# Edits to a minibinder against a DUF192 protein

The target is a DUF192 domain-containing protein from Burkholderiales.

Target sequence: MVGVALAPLRLHRALSFKARLLGLHARPRLSPEQGLWLYPCRAVHTFGLAYDIDVVFLDAGLRVLKVHASLGPGRMAFCLRASSVVELHGGYCMGNPYYSNAIRQALVE

Starting binder sequence: NKEMERFLKELEEQAAGYGNEEAAEYLRSVFEEYGDSLSERQLKRAFRSFLEALKEEFRERLAEEAEEELR

Modelled complex:
């Protein structure tokens, strides 16, 4: 049991305005080890989704500013200081306490 | 419709007044993309909640800056 490596987090990148606006709506539902990194970005919405997601707001140094765990459909969230946002499978952050490190590792690639 | 357009314009101005013109563009873009799939009431409710979150975060930032100045 000890020593089982966590599956690495894979972050797709949404860099154009249209990709950031569509977010997860434009793609199949994330698996537990996948997410979407939106840059530059300070806001998210969950219109068009039928499931909860976790939302992590990051500063320019990729440090966590705010987390909305299990943000449900038909919602919007905002973080004034954010430089980027990560959208994750709902419950990811609670199940992976080192999510901030996983995010940074996924973005260094 | 003209009523929704006036509503959005007001919200865009408020978002810009809180120093976040990107949020203003976001509100309009969400409406243009999802306006046909949601009722006007649903959109107004969601957009108003988003604006309230902007206001609250802005107030929190000002409070933090005031606290730091006392140091």
């Amino acid at each position: 049991m000890v020593g089982v490596a966590l599956a690495p987090l894979r972050l797709h990148r949404a860099l154009s305005f249209k990709a950031r606006l569509l977010g997860l709506h434009a793609r199949p539902r994330l698996s537990p080890e996948q997410g979407l990194w939106l840059y530059p970005c300070r806001a998210v919405h969950t219109f068009g989704l039928a499931y909860d997601i976790d939302v992590v707001f990051l500063d320019a140094g990729l440090r966590v500013l705010k987390v909305h765990a299990s943000l449900g459909p038909g919602r919007m969230a905002f973080c004034l200081r954010a430089s980027s946002v990560v959208e994750l499978h709902g419950g990811y952050c609670m199940g992976n306490p080192y999510y901030s490190n996983a995010i940074r590792q996924a973005l260094v690639e | 419709n003209k009523e929704m357009e006036r509503f959005l314009k007001e919200l865009e101005e408020q978002a810009a007044g809180y120093g976040n013109e990107e949020a203003a563009e976001y509100l309009r873009s969400v409406f243009e993309e999802y306006g046909d799939s949601l009722s006007e009431r649903q959109l107004k409710r969601a957009f108003r909640s988003f604006l309230e979150a902007l206001k609250e975060e802005f107030r929190e930032r000002l409070a933090e800056e005031a606290e730091e100045e006392l140091r």

All structures and binding effects here are model predictions, and experiments might show something different.

Mutant 1. Changing the binder's tyrosine 34 to alanine and leucine 54 to glycine ranks worse than the starting design, our baseline. Tyr34, on helix 2, lies against target His25, His45 and Phe47, while Leu54, on helix 3, meets target Phe78. The mutant cannot be placed reliably, but both edits remove hydrophobic surface, and glycine may also loosen the helix.

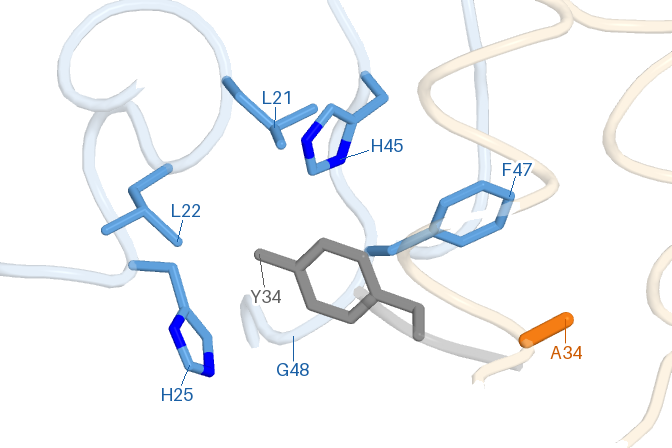
Tyrosine 34 to alanine, overlaid on the baseline pose near target His25, His45 and Phe47, with the old side chain gray, the new one orange and target residues blue. Dashes in these pictures mark polar contacts in a single prediction; some don't hold up in repeat predictions, and the text doesn't count them.

Mutant 2. Phenylalanine 47 to leucine with phenylalanine 50 to isoleucine is predicted to be deleterious. Both rings belong to helix 3 and rest on target Met76, with Phe50 also reaching target Ala43 and Phe78. The new pose is uncertain. Since both replacements are hydrophobic, size or ring shape may matter at one or both positions.

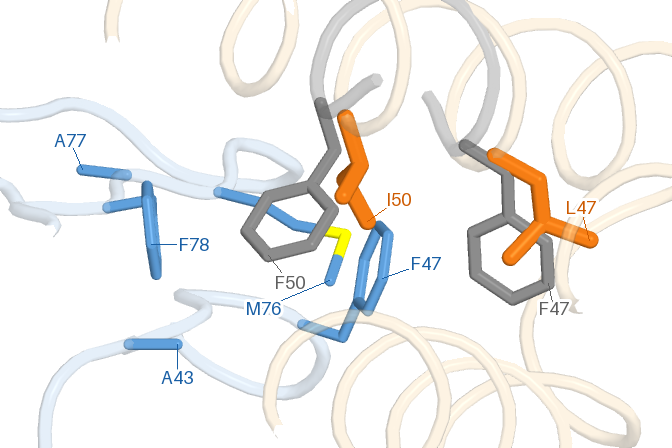
Phenylalanine 47 to leucine and phenylalanine 50 to isoleucine, overlaid on the baseline pose near target Ala43, Met76 and Phe78.

Mutant 3. With phenylalanine 50 to valine and arginine 61 to glutamate, predicted affinity decreases. Again there is no dependable pose. Valine is probably too small to span target Ala43, Met76 and Phe78, though the other edit also replaces a helix 3 side chain that lay against target Leu80.

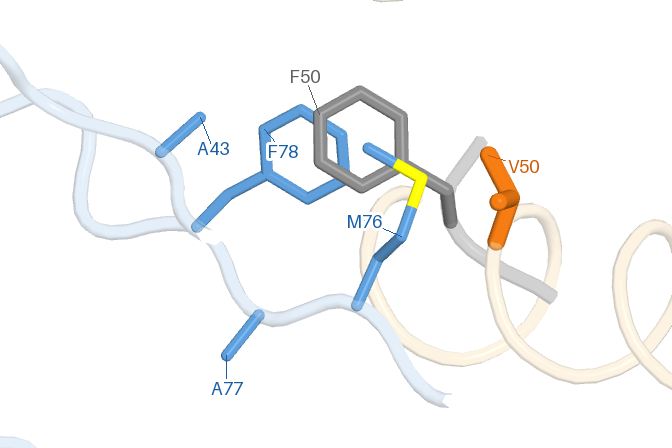
Phenylalanine 50 to valine, with target Ala43, Met76 and Phe78.

Mutant 4. Tyrosine 34 to phenylalanine plus glutamate 57 to aspartate is predicted to be neutral, so the baseline stays. Phe34 keeps the ring's contacts with target His25, His45 and Phe47. On helix 3, Asp57 still touches target Leu80 but loses glutamate's hydrogen bond to its backbone and the salt bridge to target Lys66. New contacts elsewhere, such as binder Tyr26 with target Leu21, may compensate.

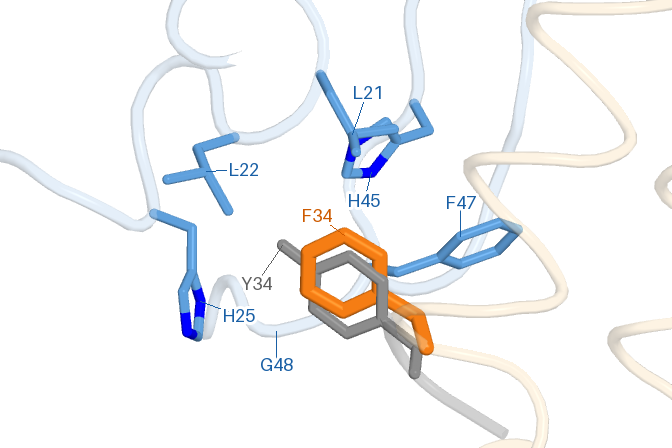
Tyrosine 34 to phenylalanine, with target His25, His45 and Phe47.

Mutant 5. Alanine 46 to glycine with glutamate 57 to aspartate comes out far ahead in the prediction, and both edits enter the baseline. Ala46, on helix 3, sat against target Phe47, whereas glycine only grazes target Phe47, Gly74 and Met76. This time Asp57 keeps both the salt bridge to target Lys66 and the hydrogen bond to the target's Leu80 backbone. Binder Tyr34 gains a hydrogen bond to target His25, and binder Ala23 meets target Phe78. Two shorter side chains may let the binder settle closer, though neither can take the credit alone.

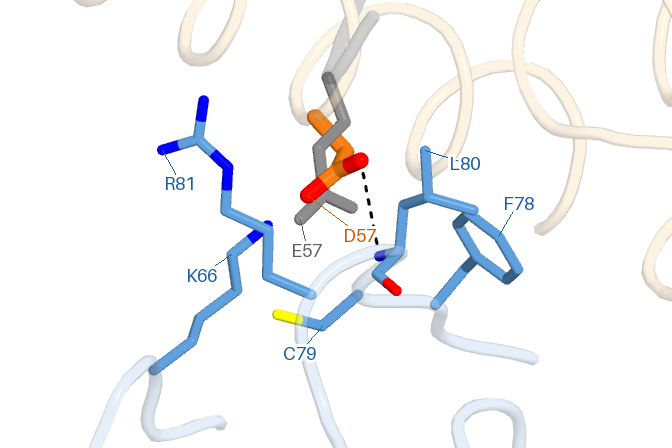
Glutamate 57 to aspartate, with target Lys66, Phe78, Cys79 and Leu80.

Mutant 6. Tyrosine 26 to methionine with phenylalanine 50 to asparagine ranks worse. On helix 2, Met26 still lies along the target's strands but lacks tyrosine's hydrogen bond to the backbone of target His45. Asn50 bonds to the backbone of target Gly74 and Met76 while giving up target Ala43, Ala77 and Phe78. These polar contacts apparently do not make up for what the two rings provided.

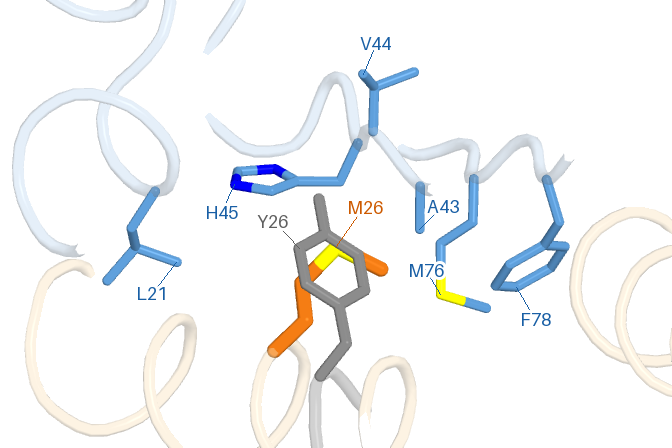
Tyrosine 26 to methionine, with target Ala43, Val44, His45 and Met76.

Mutant 7. Predicted affinity decreases sharply for tyrosine 34 to phenylalanine with glutamate 64 to lysine. The ring keeps its neighbours, but without a hydroxyl it cannot make the hydrogen bond to target His25, which the baseline for mutant 4 did not have. On helix 3, Lys64 turns a salt bridge with target Arg81 into a meeting of positive charges. Either change could be costly.

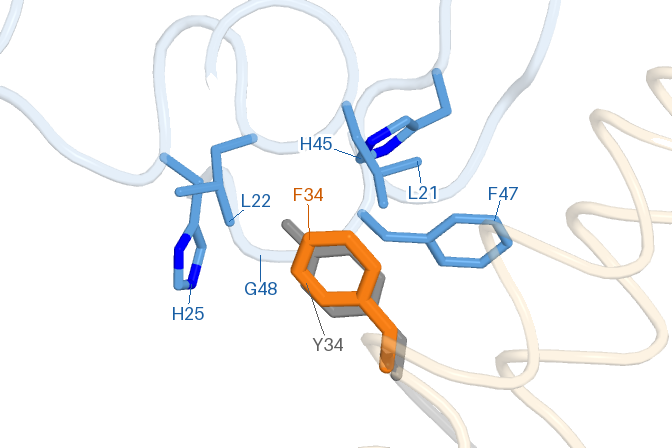
Tyrosine 34 to phenylalanine, with target Leu22, His25, His45 and Phe47.

Mutant 8. Glycine 19 to arginine with glycine 46 to alanine falls far behind in the prediction. Gly19, on helix 1, skims target Phe78 and Leu80, and arginine finds no lasting partner. Ala46 presses on target Met76, while binder Asn20 and Ala23 lose their respective contacts with target Leu80 and Phe78. Added bulk at either site may shift the binder.

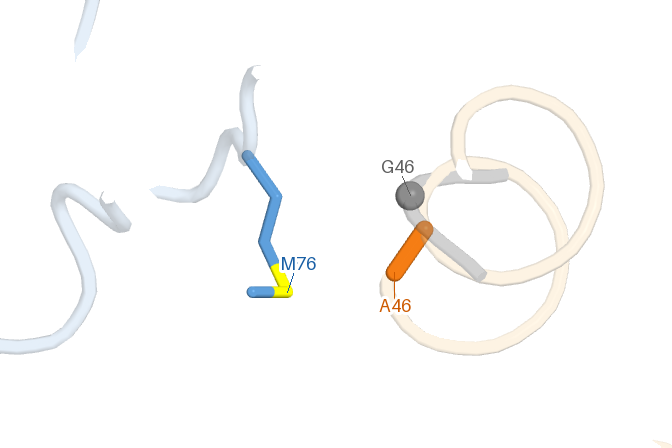
Glycine 46 to alanine beside target Met76, with the old binder overlaid on the new pose.

Mutant 9. Glycine 46 to alanine with serine 49 to alanine is predicted to be strongly deleterious. The methyl at 46 meets target Phe47 and Met76. About a helical turn away, Ala49 cannot make serine's hydrogen bond to the backbone of target Met76. Crowding and the missing bond are both plausible causes.

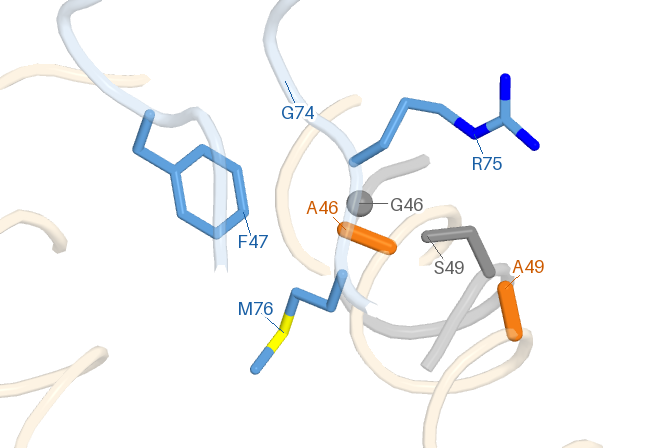
Glycine 46 to alanine and serine 49 to alanine, with target Phe47, Gly74, Arg75 and Met76.

Mutant 10. Glycine 46 to alanine with glutamate 60 to aspartate ranks far worse. Ala46 again meets target Met76, and binder Tyr34 loses its bond to target His25. On helix 3, the shorter Asp60 gives up the salt bridge to target Lys66 and only brushes target Arg81. The repeated losses with alanine suggest that 46 needs to stay minimal, though that edit always has company.

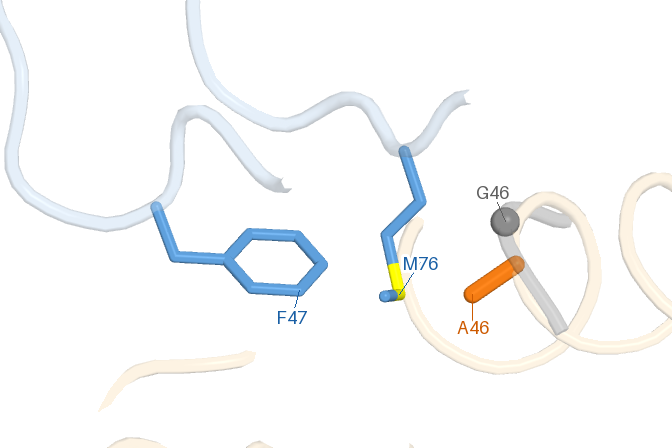
Glycine 46 to alanine near target Phe47 and Met76, with the old binder overlaid on the new pose.

Mutant 11. For leucine 27 to valine with aspartate 57 to glutamate, predicted affinity decreases greatly. Val27, on helix 2, no longer reaches target Met76. Glu57 retains the links to target Lys66 and the Leu80 backbone, but leaves target Phe78, and binder Glu60 loses its own bridge to Lys66. The longer acid may disturb the way both carboxylates share that lysine.

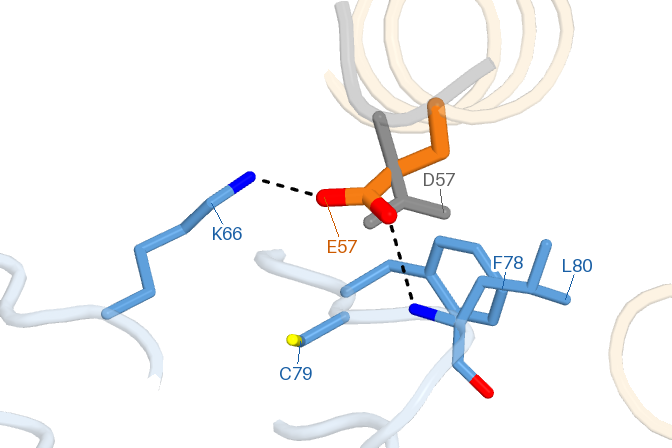
Aspartate 57 to glutamate, with target Lys66, Phe78, Cys79 and Leu80.

Mutant 12. Phenylalanine 47 to methionine with phenylalanine 50 to arginine comes out far behind in the prediction. In the baseline, these rings together cover target Ala43, Phe47, Met76, Ala77 and Phe78. The mutant's position is unresolved, but a flexible chain and a charge seem poor substitutes on so hydrophobic a surface.

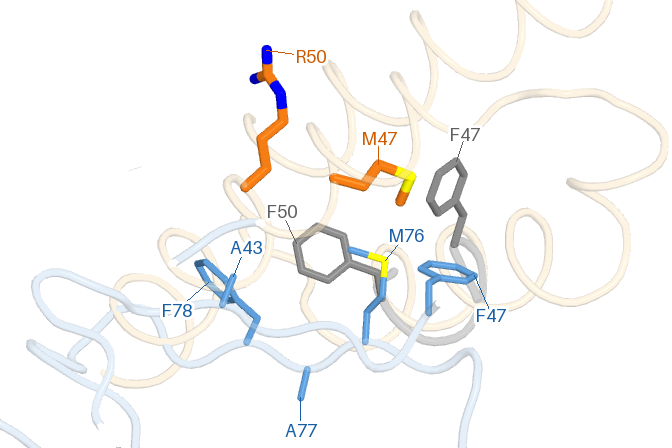
Phenylalanine 47 to methionine and phenylalanine 50 to arginine, overlaid on the baseline pose near target Phe47, Met76 and Phe78.

Mutant 13. Glutamate 22 to phenylalanine with glutamate 60 to aspartate ranks much worse. On helix 2, Phe22 lies against target Arg42 and Ala43 but cannot form the salt bridge to Arg42. Asp60 keeps its bridge to target Lys66 here, which casts suspicion on position 22. Binder Phe47 also loses contact with target Phe47 and Met76, so the damage is not purely local.

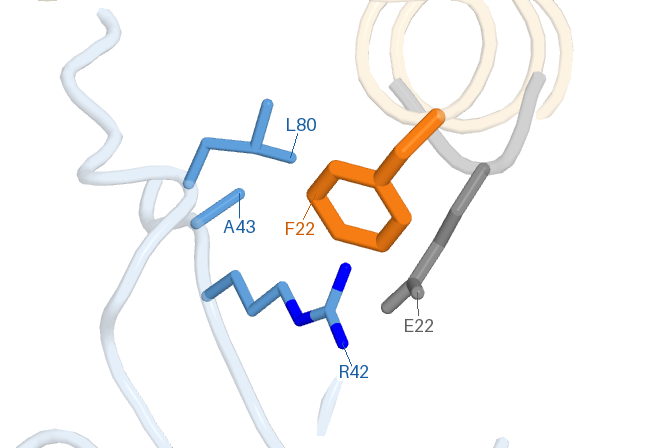
Glutamate 22 to phenylalanine, with target Arg42 and Ala43.

Mutant 14. Serine 29 to alanine is predicted to be beneficial, and it is carried into the baseline. Both side chains touch target Leu21 from helix 2, so the contacts do not explain the gain. Alanine favors helices and suits a leucine neighbour better than a hydroxyl does, and either property might help.

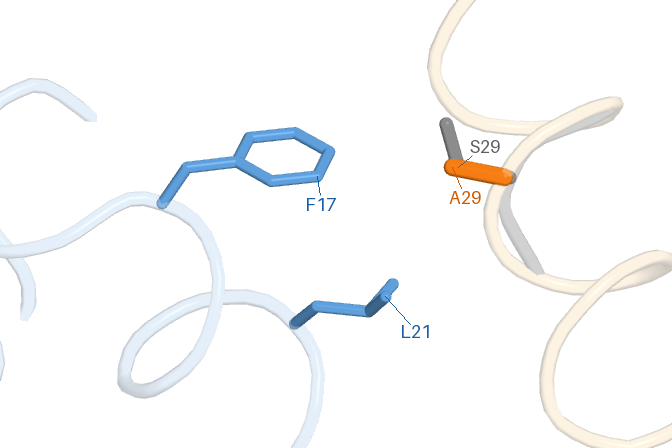
Serine 29 to alanine, with target Phe17 and Leu21.

Mutant 15. Leucine 38 to tryptophan with aspartate 57 to glutamate ranks far worse. From the loop between helices 2 and 3, Trp38 keeps leucine's contact with target Phe47, bonds to its backbone and reaches target Pro73 and Gly74. Glu57 again leaves target Phe78, and binder Ser49 loses its bond to the target's Met76 backbone. The extra contacts may come at the price of the fit elsewhere.

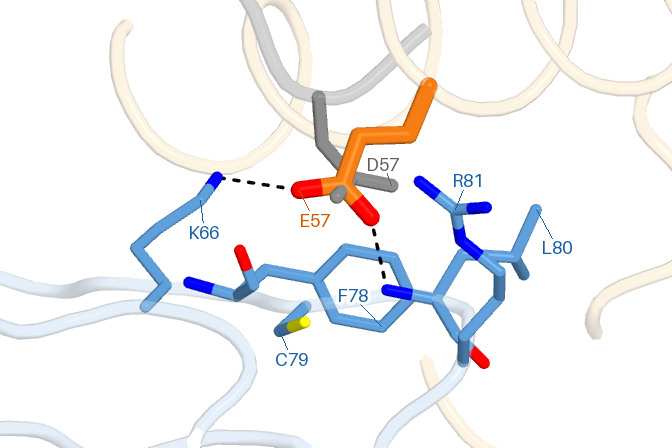
Aspartate 57 to glutamate, with target Lys66, Phe78, Leu80 and Arg81.

Mutant 16. Arginine 45 to histidine with aspartate 57 to leucine is predicted to be highly deleterious. Arg45, on helix 3, sits near target Arg75, so histidine might be expected to ease a repulsion. Leucine, however, can neither pair with target Lys66 nor hydrogen-bond to the target's Leu80 backbone. That is the likelier cause, although no trustworthy pose emerges to check it.

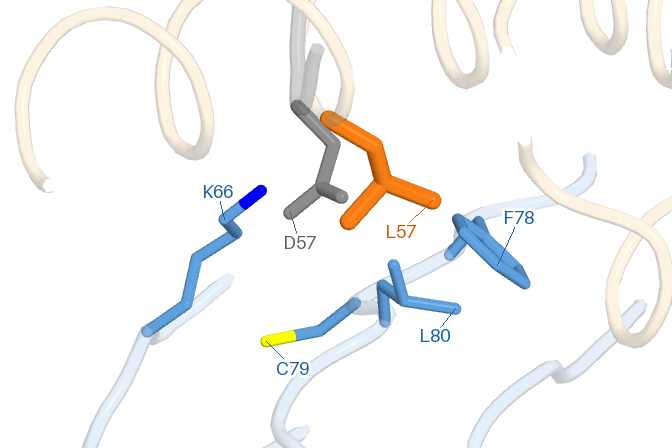
Aspartate 57 to leucine, overlaid on the baseline pose near target Lys66, Phe78 and Leu80.

Mutant 17. Predicted affinity decreases steeply with alanine 53 to leucine and leucine 54 to phenylalanine. These helix 3 neighbours rest on target Ala77 and Phe78, respectively. The mutant has no reliable placement, but enlarging both may leave too little room between helix and strand.

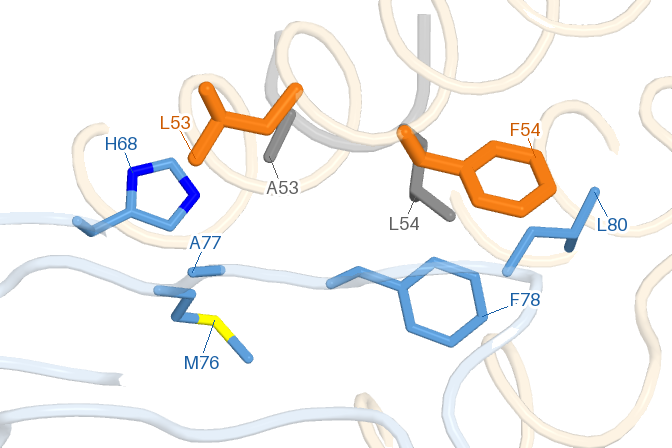
Alanine 53 to leucine and leucine 54 to phenylalanine, with target Met76, Ala77 and Phe78.

Mutant 18. Serine 49 to alanine, on its own, ranks far worse. The hydrogen bond to the backbone of target Met76 disappears, and alanine makes no stable contact in its place. Binder Tyr34 also loses its bond to target His25, and binder Ala53 leaves target Ala77. The hydroxyl probably helps seat the whole binder, and its loss could account for mutant 9 without any effect from position 46.

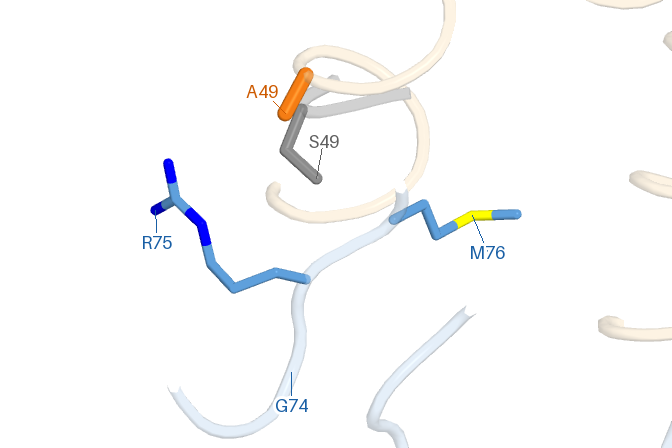
Serine 49 to alanine, with target Gly74, Arg75 and Met76.

The best design overall is mutant 14, which combines serine 29 to alanine, alanine 46 to glycine and glutamate 57 to aspartate. It ranks far better than the start, and its interface is predicted with confidence.

Final binder sequence: NKEMERFLKELEEQAAGYGNEEAAEYLRAVFEEYGDSLSERQLKRGFRSFLEALKEDFRERLAEEAEEELR

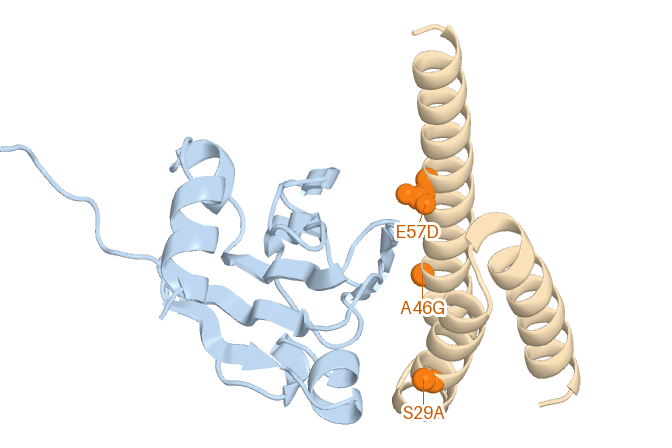
The final complex, with the target pale blue, the binder pale orange and the side chains that differ from the start as orange spheres.

For this target, the predictions favor aromatic side chains at binder positions 26, 34, 47 and 50, covering the surface around target His45, Phe47, Met76 and Phe78. Tyrosine suits 26 and 34, where it also hydrogen-bonds to the target's His45 backbone and His25. They favor small residues where the binder comes close: alanine at 29 and 53, glycine at 46, and serine at 49 for its bond to the target's Met76 backbone. Acids face the target's positive charges, with binder Glu22 at Arg42, Asp57 and Glu60 at Lys66, and Glu64 at Arg81.

The predictions argue against stripping away the rings, removing the Ser49 hydroxyl, neutralizing or reversing those acids, and adding bulk at 38, 46, 53, 54 or 57. Only the preferences at 29 and 49 rest on single edits, and the others are inferred from pairs.